Researcher: The site we want to cover on this anti-sigma factor antagonist from Fusibacter is chemically mixed. Lysines and an arginine sit close to aspartates and a glutamate, with small greasy patches between them. A binder has to answer both charges without burying one unpaired, and still fill the greasy parts. Our binder is an antibody Fv.
Target sequence: MEKHVDGTSVRLVLNDDLTANNVPVFNDEVDDNLKNSNSMDELVLDLVNTENIDSVGVTFVIGLYKRVKDEGKLFRVVGASQDVQSLFKLMKLDQFFEMEA
Starting sequences, heavy and light: VH: QVQLVQSGGGVVQPRRSLRLSCAASGFTLSDFDMHWVRQAPGKGLEWVAVILDIEDLTYYADSVKGRFTVSRDNSKNTLYLQMNSLRAEDTSVYYCARENFPGGSYAFYLGYLDTWGQGTLVTVSS VL: QPVLTQPPSASGSPGQRVTISCSGSSSVALKLGVNWYQQLPGTAPKLLIYSNSKRPSGVPDRFSGSKSGTSASLAISGLQSEDEAVYYCAAWSNNRLFEWVFGGGTKLTVL

The predicted pose of the binder on its target:
């Protein structure tokens, strides 16, 4: 994944599908990229390169949101395909964090 | 010091309803994902449901979906399981359990059930 | 269907080492971690091992866990009569949001 910093906003761009096979690698990369992120006030998860998402992938997004919110920080998802946006809306997850194309 | 105390079990006829209670002490219930796990007589553990600490999102096993509802009352620090349309196969000891996580990470990991209630027997018998 | 498979029983003599296996179907996310729970007769389950191999406070170091490939293992060294219990592994399901899967349980008899 790629990390982009804009002030206190950190954007993580995933480089693959958000699936059970990939989540363990993404977990390690999140820990590496966000270690010592005491100046961050917003995390942006960028799904521009993510075509497919499974149930473990959805739980990854929810889990990431939980931890960011527990620290009093903002969370957004950007770059989501129409299919991914529709899945999150069907599950009513768009009520909890901003979601954009 | 961290404790879950259960109540509300009993014998009930099929297609009836029952509500189980799980009172927490020594921690704030709303800070943790909370689970229900059941065990039929002489059988293994079966996961039933979870309520997350985020937005009170709930998820259920297929065997109970649409019939059981997890909720909590944060003012009473108490977790509930509402069981509707009960069936003979719902006969079990029901446990509530607190999920905790490995600390110090933004990453998603399987938690662990570090505190269990004492169990409440529900018998569905005609 | 998400399934964790354990042998239904195991046995050992006091002082010996016993190993209990746990293997997952393709629908179980073993890569995200495995827990082990001990259930003594007539009691609630108790956390024994989390994150494959970590012990919570109060669990003796003669209990150890490991994971390799598609399976996990619980080892009990220096077996004692109070270790007679049912042991369950647990992991995530790949198929459903936040679904936990328990193994069928292994009843350990101390001879």
């Amino acid at each position: 994944m790629e990390k982009h910093v804009d002030g206190t906003s950190v954007r993580l761009v995933l480089n693959d599908d958000l699936t059970a096979n990939n989540v363990p690698v993404f977990n390690d990369e999140v820990d590496d990229n966000l270690k010592n992120s005491n100046s961050m006030d917003e995390l942006v998860l960028d799904l521009v390169n993510t075509e497919n998402i499974d149930s473990v992938g959805v739980t990854f997004v929810i889990g990431l949101y939980k931890r960011v919110k527990d620290e009093g920080k903002l969370f957004r998802v950007v770059g989501a395909s129409q299919d991914v946006q529709s899945l999150f809306k069907l599950m009513k997850l768009d009520q909890f964090f901003e979601m954009e194309a | 010091q961290v404790q879950l105390v259960q109540s509300g079990g009993g014998v009930v006829q099929p297609r009836r309803s029952l509500r189980l209670s799980c009172a927490a002490s020594g921690f704030t219930l709303s800070d943790f994902d909370m689970h229900w796990v059941r065990q039929a007589p002489g059988k293994g553990l079966e996961w039933v449901a979870v309520i997350l600490d985020i937005e009170d999102l709930t998820y259920y096993a297929d065997s109970v979906k649409g019939r059981f509802t997890v909720s909590r009352d944060n003012s009473k620090n108490t977790l509930y399981l509402q069981m509707n349309s009960l069936r003979a196969e719902d006969t079990s000891v029901y446990y509530c359990a607190r999920e905790n996580f490995p600390g110090g990470s933004y990453a998603f990991y399987l938690g662990y059930l570090d505190t269990w209630g004492q169990g409440t027997l529900v018998t569905v018998s005609s | 269907q998400p399934v964790l498979t354990q042998p239904p029983s195991a046995s050992g003599s006091p002082g010996q080492r016993v190993t209990i296996s746990c293997s997952g179907s393709s629908s179980v996310a073993l890569k995200l971690g495995v827990n082990w729970y001990q259930q003594l007769p007539g009691t609630a389950p108790k956390l024994l091992i989390y994150s494959n191999s970590k012990r919570p406070s109060g669990v003796p170091d003669r209990f150890s866990g490991s994971k390799s490939g598609t399976s996990a293992s619980l080892a009990i060294s220096g077996l004692q009569s109070e270790d007679e219990a049912v042991y369950y592994c647990a992991a995530w399901s790949n198929n459903r949001l936040f679904e936990w899967v328990f193994g069928g349980g292994t009843k350990l008899t101390v001879l």

Modeller: H: and L: mark the binder's chains, and residues without a prefix belong to the target. Numbering runs straight along each chain. Every structure and every binding effect here comes from a computer model's scoring of the interface, not from an experiment.

In the starting model, H:Asp33 and H:Asp53 form salt bridges with Lys66, and H:Glu55 with Lys69. The third heavy-chain loop (CDR-H3) lies over the helices around Asn27, Asp31 and Arg67. The light chain covers Ser55, Val58, Thr59 and Met91.

Researcher: First trial: L:L32V, in CDR-L1. L:Leu32 only grazes Val23, Pro24, Asn27 and Val56. Does a smaller greasy residue help?

Modeller: The substitution is computed to be favorable, so it joins the parent sequence. L:Val32 rests against Ala20 and Pro24. Perhaps the shorter side chain simply suits this shallow patch better.

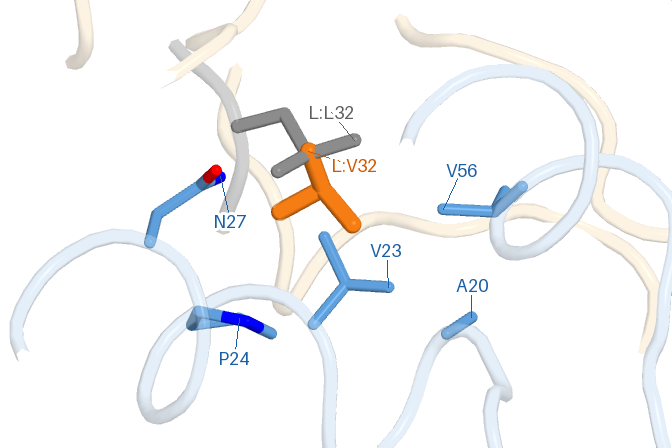
L:L32V near Ala20, Val23, Pro24, Asn27 and Val56, with the old side chain gray, the new one orange and the target blue. Each close-up shows one of several predicted models, with close polar atoms joined by dashes; the text follows the consensus of the predictions, so the two can differ.

Researcher: Next, two together: H:E55F in CDR-H2 and L:S93Y in CDR-L3. In the parent sequence H:Glu55 lies against Phe96, close to Lys69, and the backbone of L:Ser93 hydrogen-bonds to Ser55.

Modeller: Predicted binding is greatly reduced. H:Phe55 does stack on Tyr65 and Phe96, but L:Tyr93 loses the bond to Ser55. Giving up a negative charge beside lysines may also hurt; the pair can't tell us which change matters more.

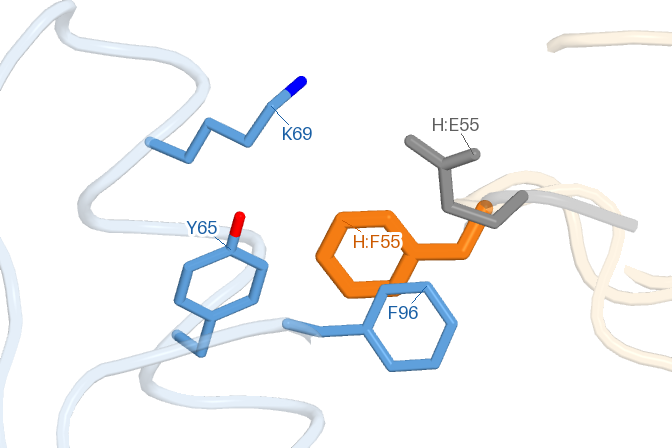
H:E55F beside Tyr65, Lys69 and Phe96.

Researcher: Now CDR-H3, with H:Y106H and H:F108R. H:Tyr106 spans Leu34, Met40, Arg67, Val68 and Glu71, and hydrogen-bonds to Glu71 and Lys73. H:Phe108 covers Thr59 and Gly63, while its backbone bonds to Asn27.

Modeller: Predicted binding is unchanged, and the parent sequence stands. H:His106 keeps only Arg67, H:Arg108 only Gly63, and both aspartate bridges to Lys66 disappear. H:Glu55 regains its bridge to Lys69, but the contacts don't really explain so level a result.

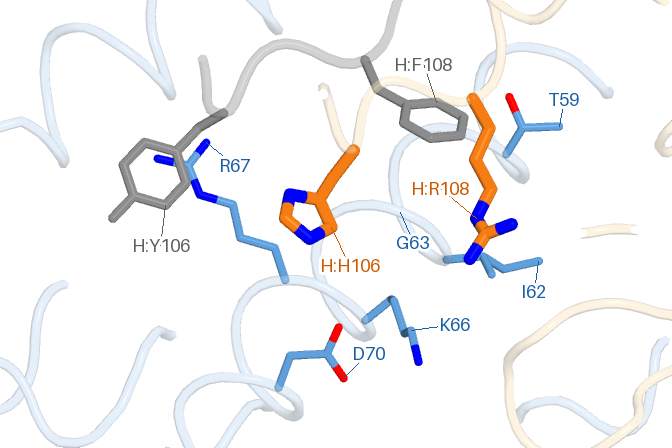
H:Y106H and H:F108R near Thr59, Ile62, Gly63, Lys66, Arg67 and Asp70, with the old binder laid onto the new pose.

Researcher: A lighter touch in the same loop: H:G104A. H:Gly104 merely brushes Arg67.

Modeller: This one is computed to be neutral. H:Ala104 brushes Arg67 just as lightly, so one extra methyl group probably has little to gain or spoil there.

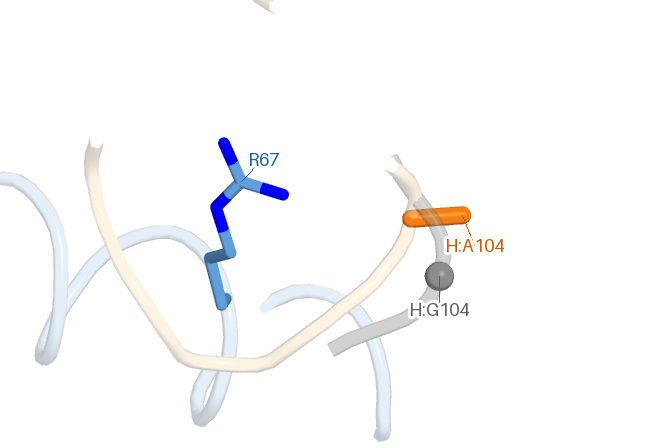
H:G104A beside Arg67.

Researcher: On the light chain, L:L97M in CDR-L3. L:Leu97 sits on Ser55, Val58 and Met91.

Modeller: No change in predicted binding. L:Met97 covers the same three residues, as might be expected from two greasy side chains of similar size.

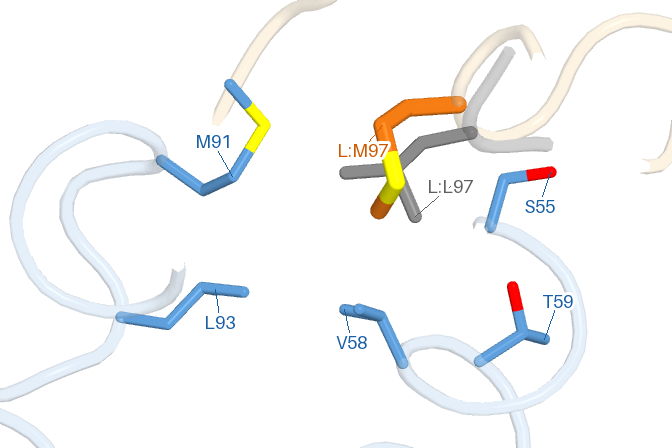
L:L97M over Ser55, Val58, Thr59, Met91 and Leu93.

Researcher: Two heavy-chain substitutions: H:L57P in CDR-H2, where H:Leu57 touches Phe96, and H:S105D in CDR-H3. H:Ser105 hydrogen-bonds to Asp31 through its side chain and to Arg67 through its backbone. Wouldn't an acid there face another acid?

Modeller: It would, yet predicted binding is unchanged. H:Pro57 still meets Phe96. H:Asp105 now reaches Asp31 through its backbone, and the backbones of H:Tyr106 and H:Ala107 add bonds to Asp31. Those may offset the clash of like charges.

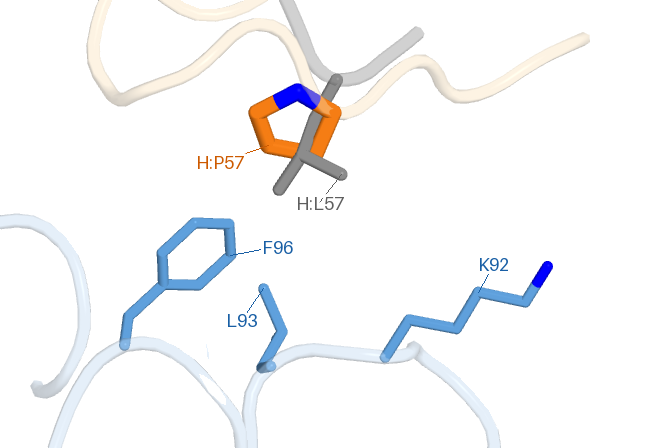
H:L57P near Lys92, Leu93 and Phe96.

Researcher: Then H:S105T with L:S93K. H:Ser105 has the two bonds just described, and L:Ser93 its backbone bond to Ser55.

Modeller: Predicted binding is reduced. H:Thr105 keeps the bond to Asp31 but loses the one to Arg67, and L:Lys93 only skims Ser55. The lost backbone bonds are a plausible cause, though the two substitutions can't be separated.

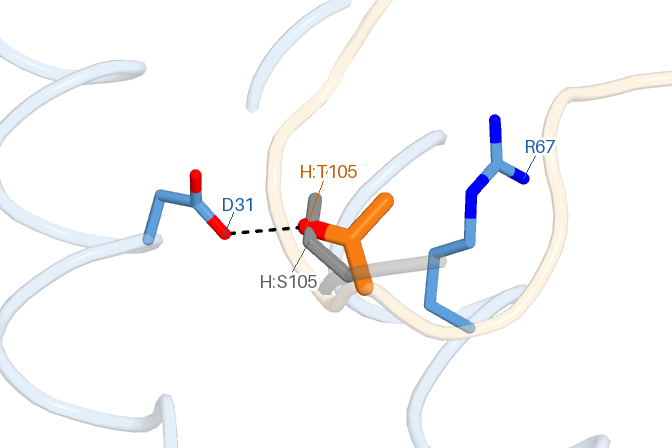
H:S105T between Asp31 and Arg67.

Researcher: Back to two greasy positions: H:L57H, against Phe96, and H:F108I, over Thr59 and Gly63.

Modeller: Together they are computed to be neutral. H:His57 still lies on Phe96. H:Ile108 keeps its backbone bond to Asn27 and touches Gly63 and Arg67, so a bulky greasy side chain without a ring may be enough here.

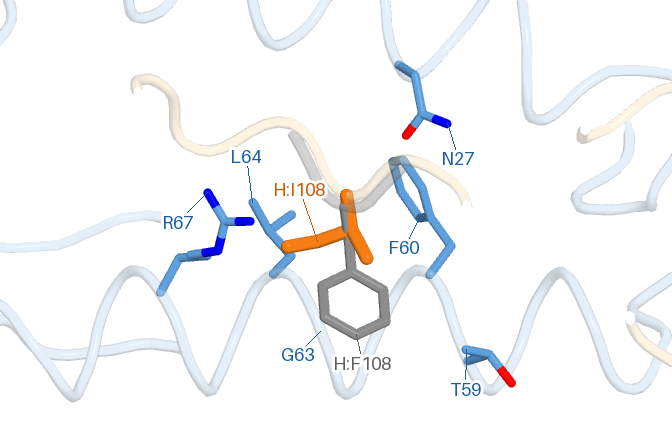
H:F108I among Asn27, Thr59, Phe60, Gly63, Leu64 and Arg67.

Researcher: What about L:N95G in CDR-L3? L:Asn95 bonds to Ser55 through its backbone.

Modeller: Predicted binding is unchanged. L:Gly95 makes the same backbone bond, which suggests that the asparagine side chain contributes little.

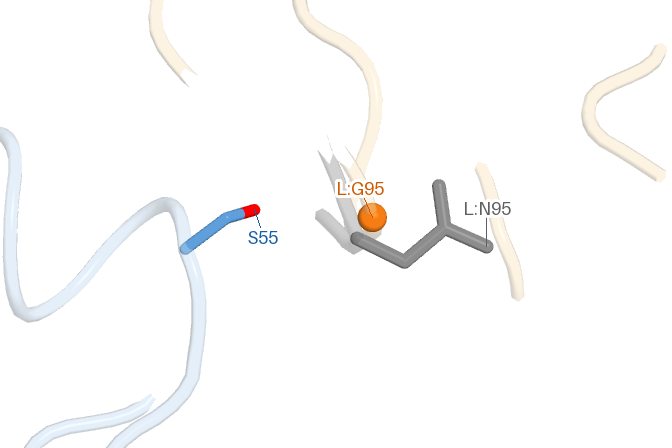
L:N95G beside Ser55.

Researcher: Two more on the light chain: L:K31R in CDR-L1 and L:F98I in CDR-L3. The side chain of L:Lys31 bonds to the backbone of Asn21 and lies along that residue; L:Phe98 covers Thr59 and Ile62.

Modeller: Predicted binding is greatly reduced. L:Arg31 stays on Asn21 without the hydrogen bond, while L:Ile98 leaves Thr59 and Ile62 for Met91. Losing the broad aromatic ring could be costly, but the pair doesn't isolate it.

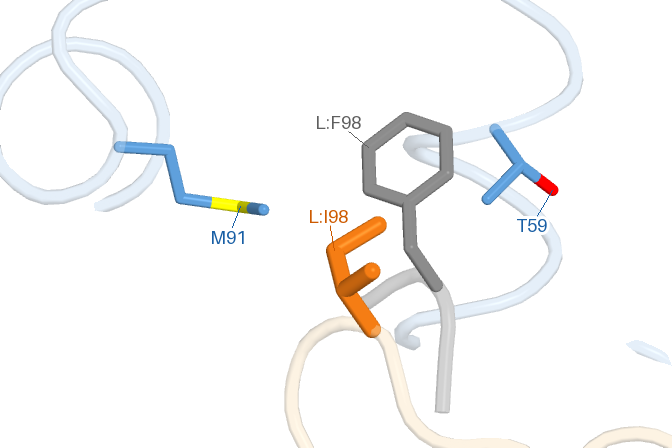
L:F98I near Thr59 and Met91, with the old binder laid onto the new pose.

Researcher: H:L57G with L:L97M. The glycine removes the side chain that touches Phe96; the methionine again replaces a leucine on Ser55, Val58 and Met91.

Modeller: The pair leaves predicted binding where it was. H:Gly57 has no lasting contact with the target, while L:Met97 holds its three neighbors and adds Leu87. That gain might cover the loss, or the Phe96 contact may be worth little.

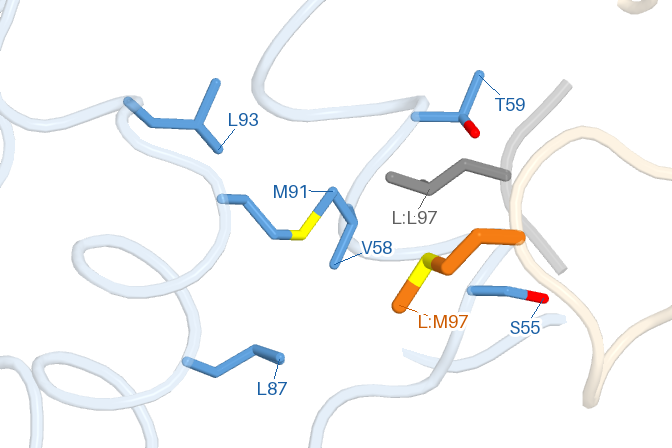
L:L97M near Ser55, Val58, Thr59, Leu87, Met91 and Leu93.

Researcher: Now H:F108A on its own. The ring of H:Phe108 covers Thr59 and Gly63, and its backbone holds Asn27.

Modeller: It is computed to be unfavorable. The backbone bond survives and H:Ala108 touches Thr59 and Phe60, but H:Tyr106 loses Met40, Val68 and Glu71. Alanine is probably too small to fill the space and support its neighbor.

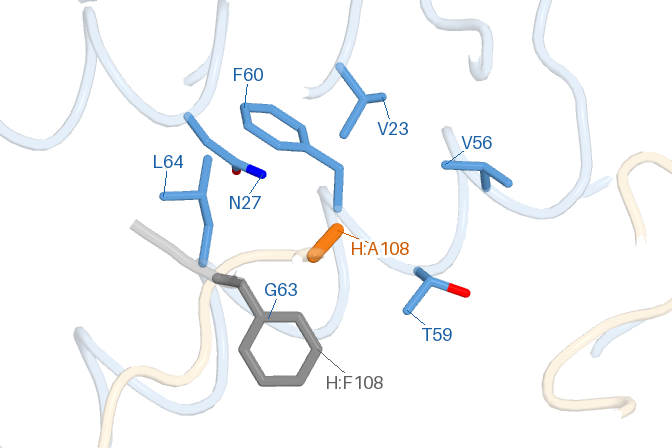
H:F108A near Val23, Asn27, Val56, Thr59, Phe60, Gly63 and Leu64.

Researcher: L:K31I and L:L97P together. L:Lys31 has its side-chain bond to the backbone of Asn21, and L:Leu97 lies on Ser55, Val58 and Met91. That gives up a hydrogen bond and some greasy bulk.

Modeller: Even so, predicted binding is improved, and both substitutions enter the parent sequence. L:Ile31 still rests on Asn21, and L:Pro97 keeps Val58 and Met91. H:Tyr59 now reaches Met91, and H:Ala107 touches Asp31 and bonds to Arg67 through its backbone. The lysine had no acidic partner, so its charge may not be missed; neither substitution can claim the gain alone.

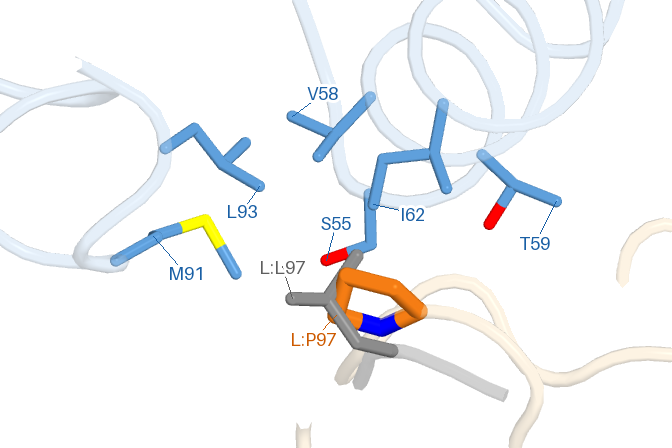
L:L97P near Ser55, Val58, Thr59, Ile62, Met91 and Leu93.

Researcher: With that parent sequence, H:A107S. H:Ala107 lies against Asn27 and Asp31, its backbone bonded to Arg67. Can serine's hydroxyl make use of Asp31?

Modeller: It does bond to Asp31, and the backbone bonds to both Asp31 and Arg67, yet predicted binding is reduced. H:Phe108 loses its contact with Arg67. Perhaps a polar group in this close-fitting spot costs more than its new bond returns.

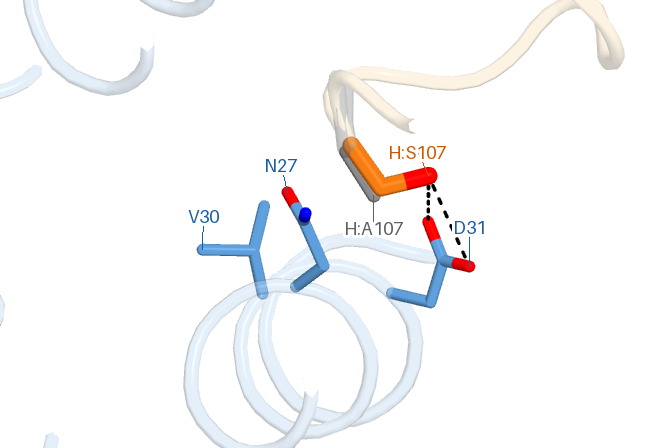
H:A107S near Asn27, Val30 and Asp31.

Researcher: H:Y106S, alone this time. H:Tyr106 still spans Leu34 to Glu71 and bonds to Glu71 and Lys73.

Modeller: The substitution is computed to be unfavorable. H:Ser106 only grazes Asn27, Gly63 and Arg67, and the bridge from H:Asp33 to Lys66 goes too. A small side chain likely can't replace the tyrosine's reach and ring.

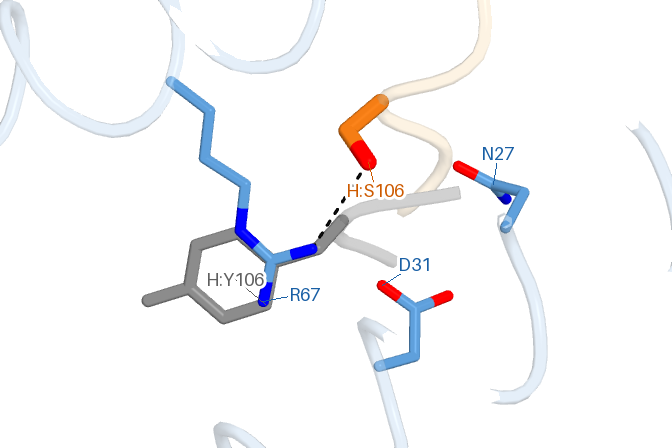
H:Y106S near Asn27, Asp31 and Arg67, with the old binder laid onto the new pose.

Researcher: The same position with a long, charged residue: H:Y106K, paired with L:V32Y. L:Val32 touches Ala20 and Pro24.

Modeller: Predicted binding is greatly reduced, and the model can't settle on a reliable placement, so there are no new contacts to interpret. A lysine near Arg67 and Lys73 could meet repulsion, but the tyrosine may be equally to blame.

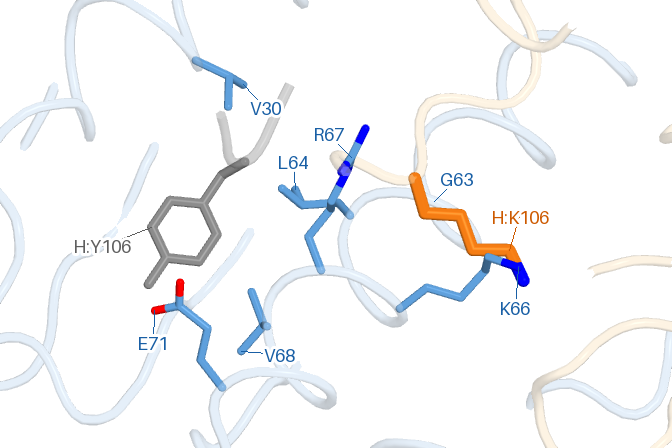
H:Y106K near Val30, Gly63, Leu64, Lys66, Arg67, Val68 and Glu71, with the variant laid onto the earlier design's pose.

Researcher: H:F108L with L:F98Y. H:Phe108 now covers Thr59, Gly63, Lys66 and Arg67, with its backbone on Asn27. L:Phe98 lies on Thr59 and Ile62, and its backbone bonds to Thr59.

Modeller: Predicted binding is unchanged. H:Leu108 makes only light contact with Asn27, Thr59 and Arg67, and both backbone bonds are lost. L:Tyr98 stays on Thr59 and Ile62, so keeping an aromatic ring there may help to hold the level.

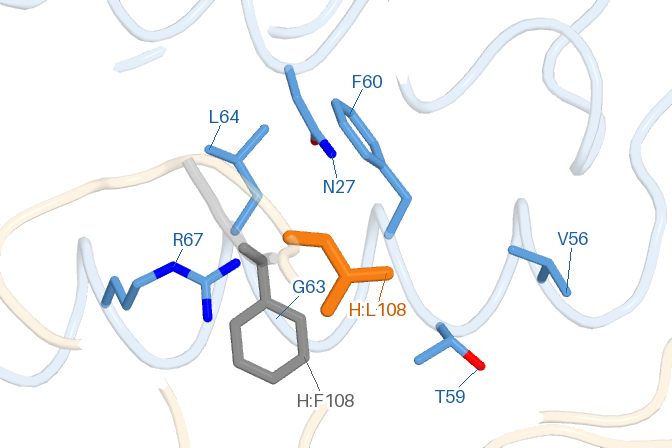
H:F108L near Asn27, Val56, Thr59, Phe60, Gly63, Leu64 and Arg67.

Researcher: Last, H:A107S again, now with H:F108Y. The old residues have the contacts already described.

Modeller: Predicted binding is reduced. H:Ser107 bonds to Asp31 as before, and H:Tyr108 keeps Asn27, Thr59 and Gly63 and adds a hydrogen bond to Lys66. The bonds from H:Ser105 to Asp31 and from the backbone of H:Pro102 to Arg67 vanish. Serine alone is already unfavorable here, so the tyrosine's own effect stays unclear.

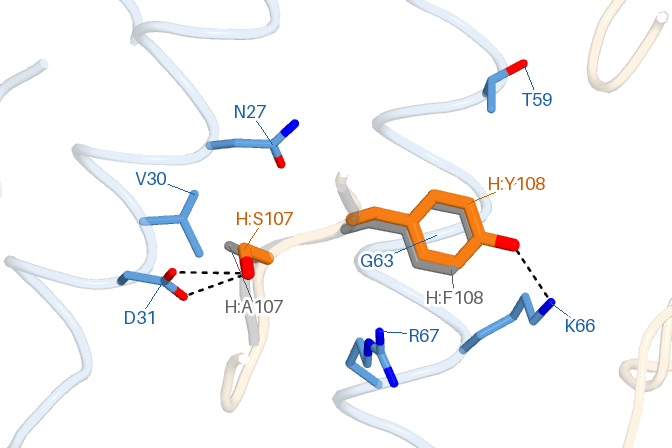
H:A107S and H:F108Y near Asn27, Val30, Asp31, Thr59, Gly63, Lys66 and Arg67.

Researcher: Which sequence stands at the end?

Modeller: The parent sequence carrying L:L32V, L:K31I and L:L97P. Its predicted binding is far better than the start's, and the model is confident of its interface.
Final sequences, heavy and light: VH: QVQLVQSGGGVVQPRRSLRLSCAASGFTLSDFDMHWVRQAPGKGLEWVAVILDIEDLTYYADSVKGRFTVSRDNSKNTLYLQMNSLRAEDTSVYYCARENFPGGSYAFYLGYLDTWGQGTLVTVSS VL: QPVLTQPPSASGSPGQRVTISCSGSSSVALIVGVNWYQQLPGTAPKLLIYSNSKRPSGVPDRFSGSKSGTSASLAISGLQSEDEAVYYCAAWSNNRPFEWVFGGGTKLTVL

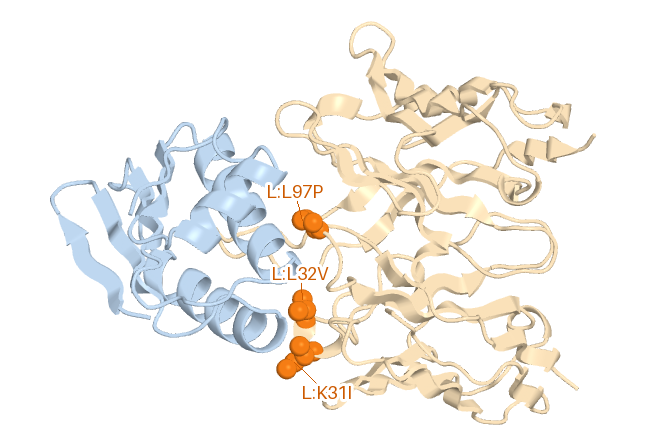
The whole final complex, target pale blue and binder pale orange, with the side chains that differ from the start as orange spheres.

Researcher: So what does this target want from a binder?

Modeller: The predictions favor a large aromatic at H:106, where tyrosine bridges greasy and charged neighbors; serine alone is unfavorable, although histidine passes in one pair. H:108 needs bulk: alanine fails, while isoleucine, leucine and even arginine are tolerated in pairs. H:107 should stay small and nonpolar.

Acids at H:33, H:53 and H:55 suit Lys66 and Lys69. Only H:55 is tested, and its replacement by phenylalanine fares badly alongside a second change.

On the light chain, a compact greasy residue suits L:32. Isoleucine at L:31 and proline at L:97 are favored as a pair, and methionine at L:97 is neutral. An aromatic at L:98 looks wise, though the evidence is paired. L:Ser93 is best left alone: both replacements lose its backbone bond to Ser55 and come with reduced predicted binding, each beside another substitution.

H:57, H:104 and L:95 appear forgiving. What to avoid is shrinking the H:106 and H:108 side chains, or adding a polar group at H:107 just to gain one more hydrogen bond.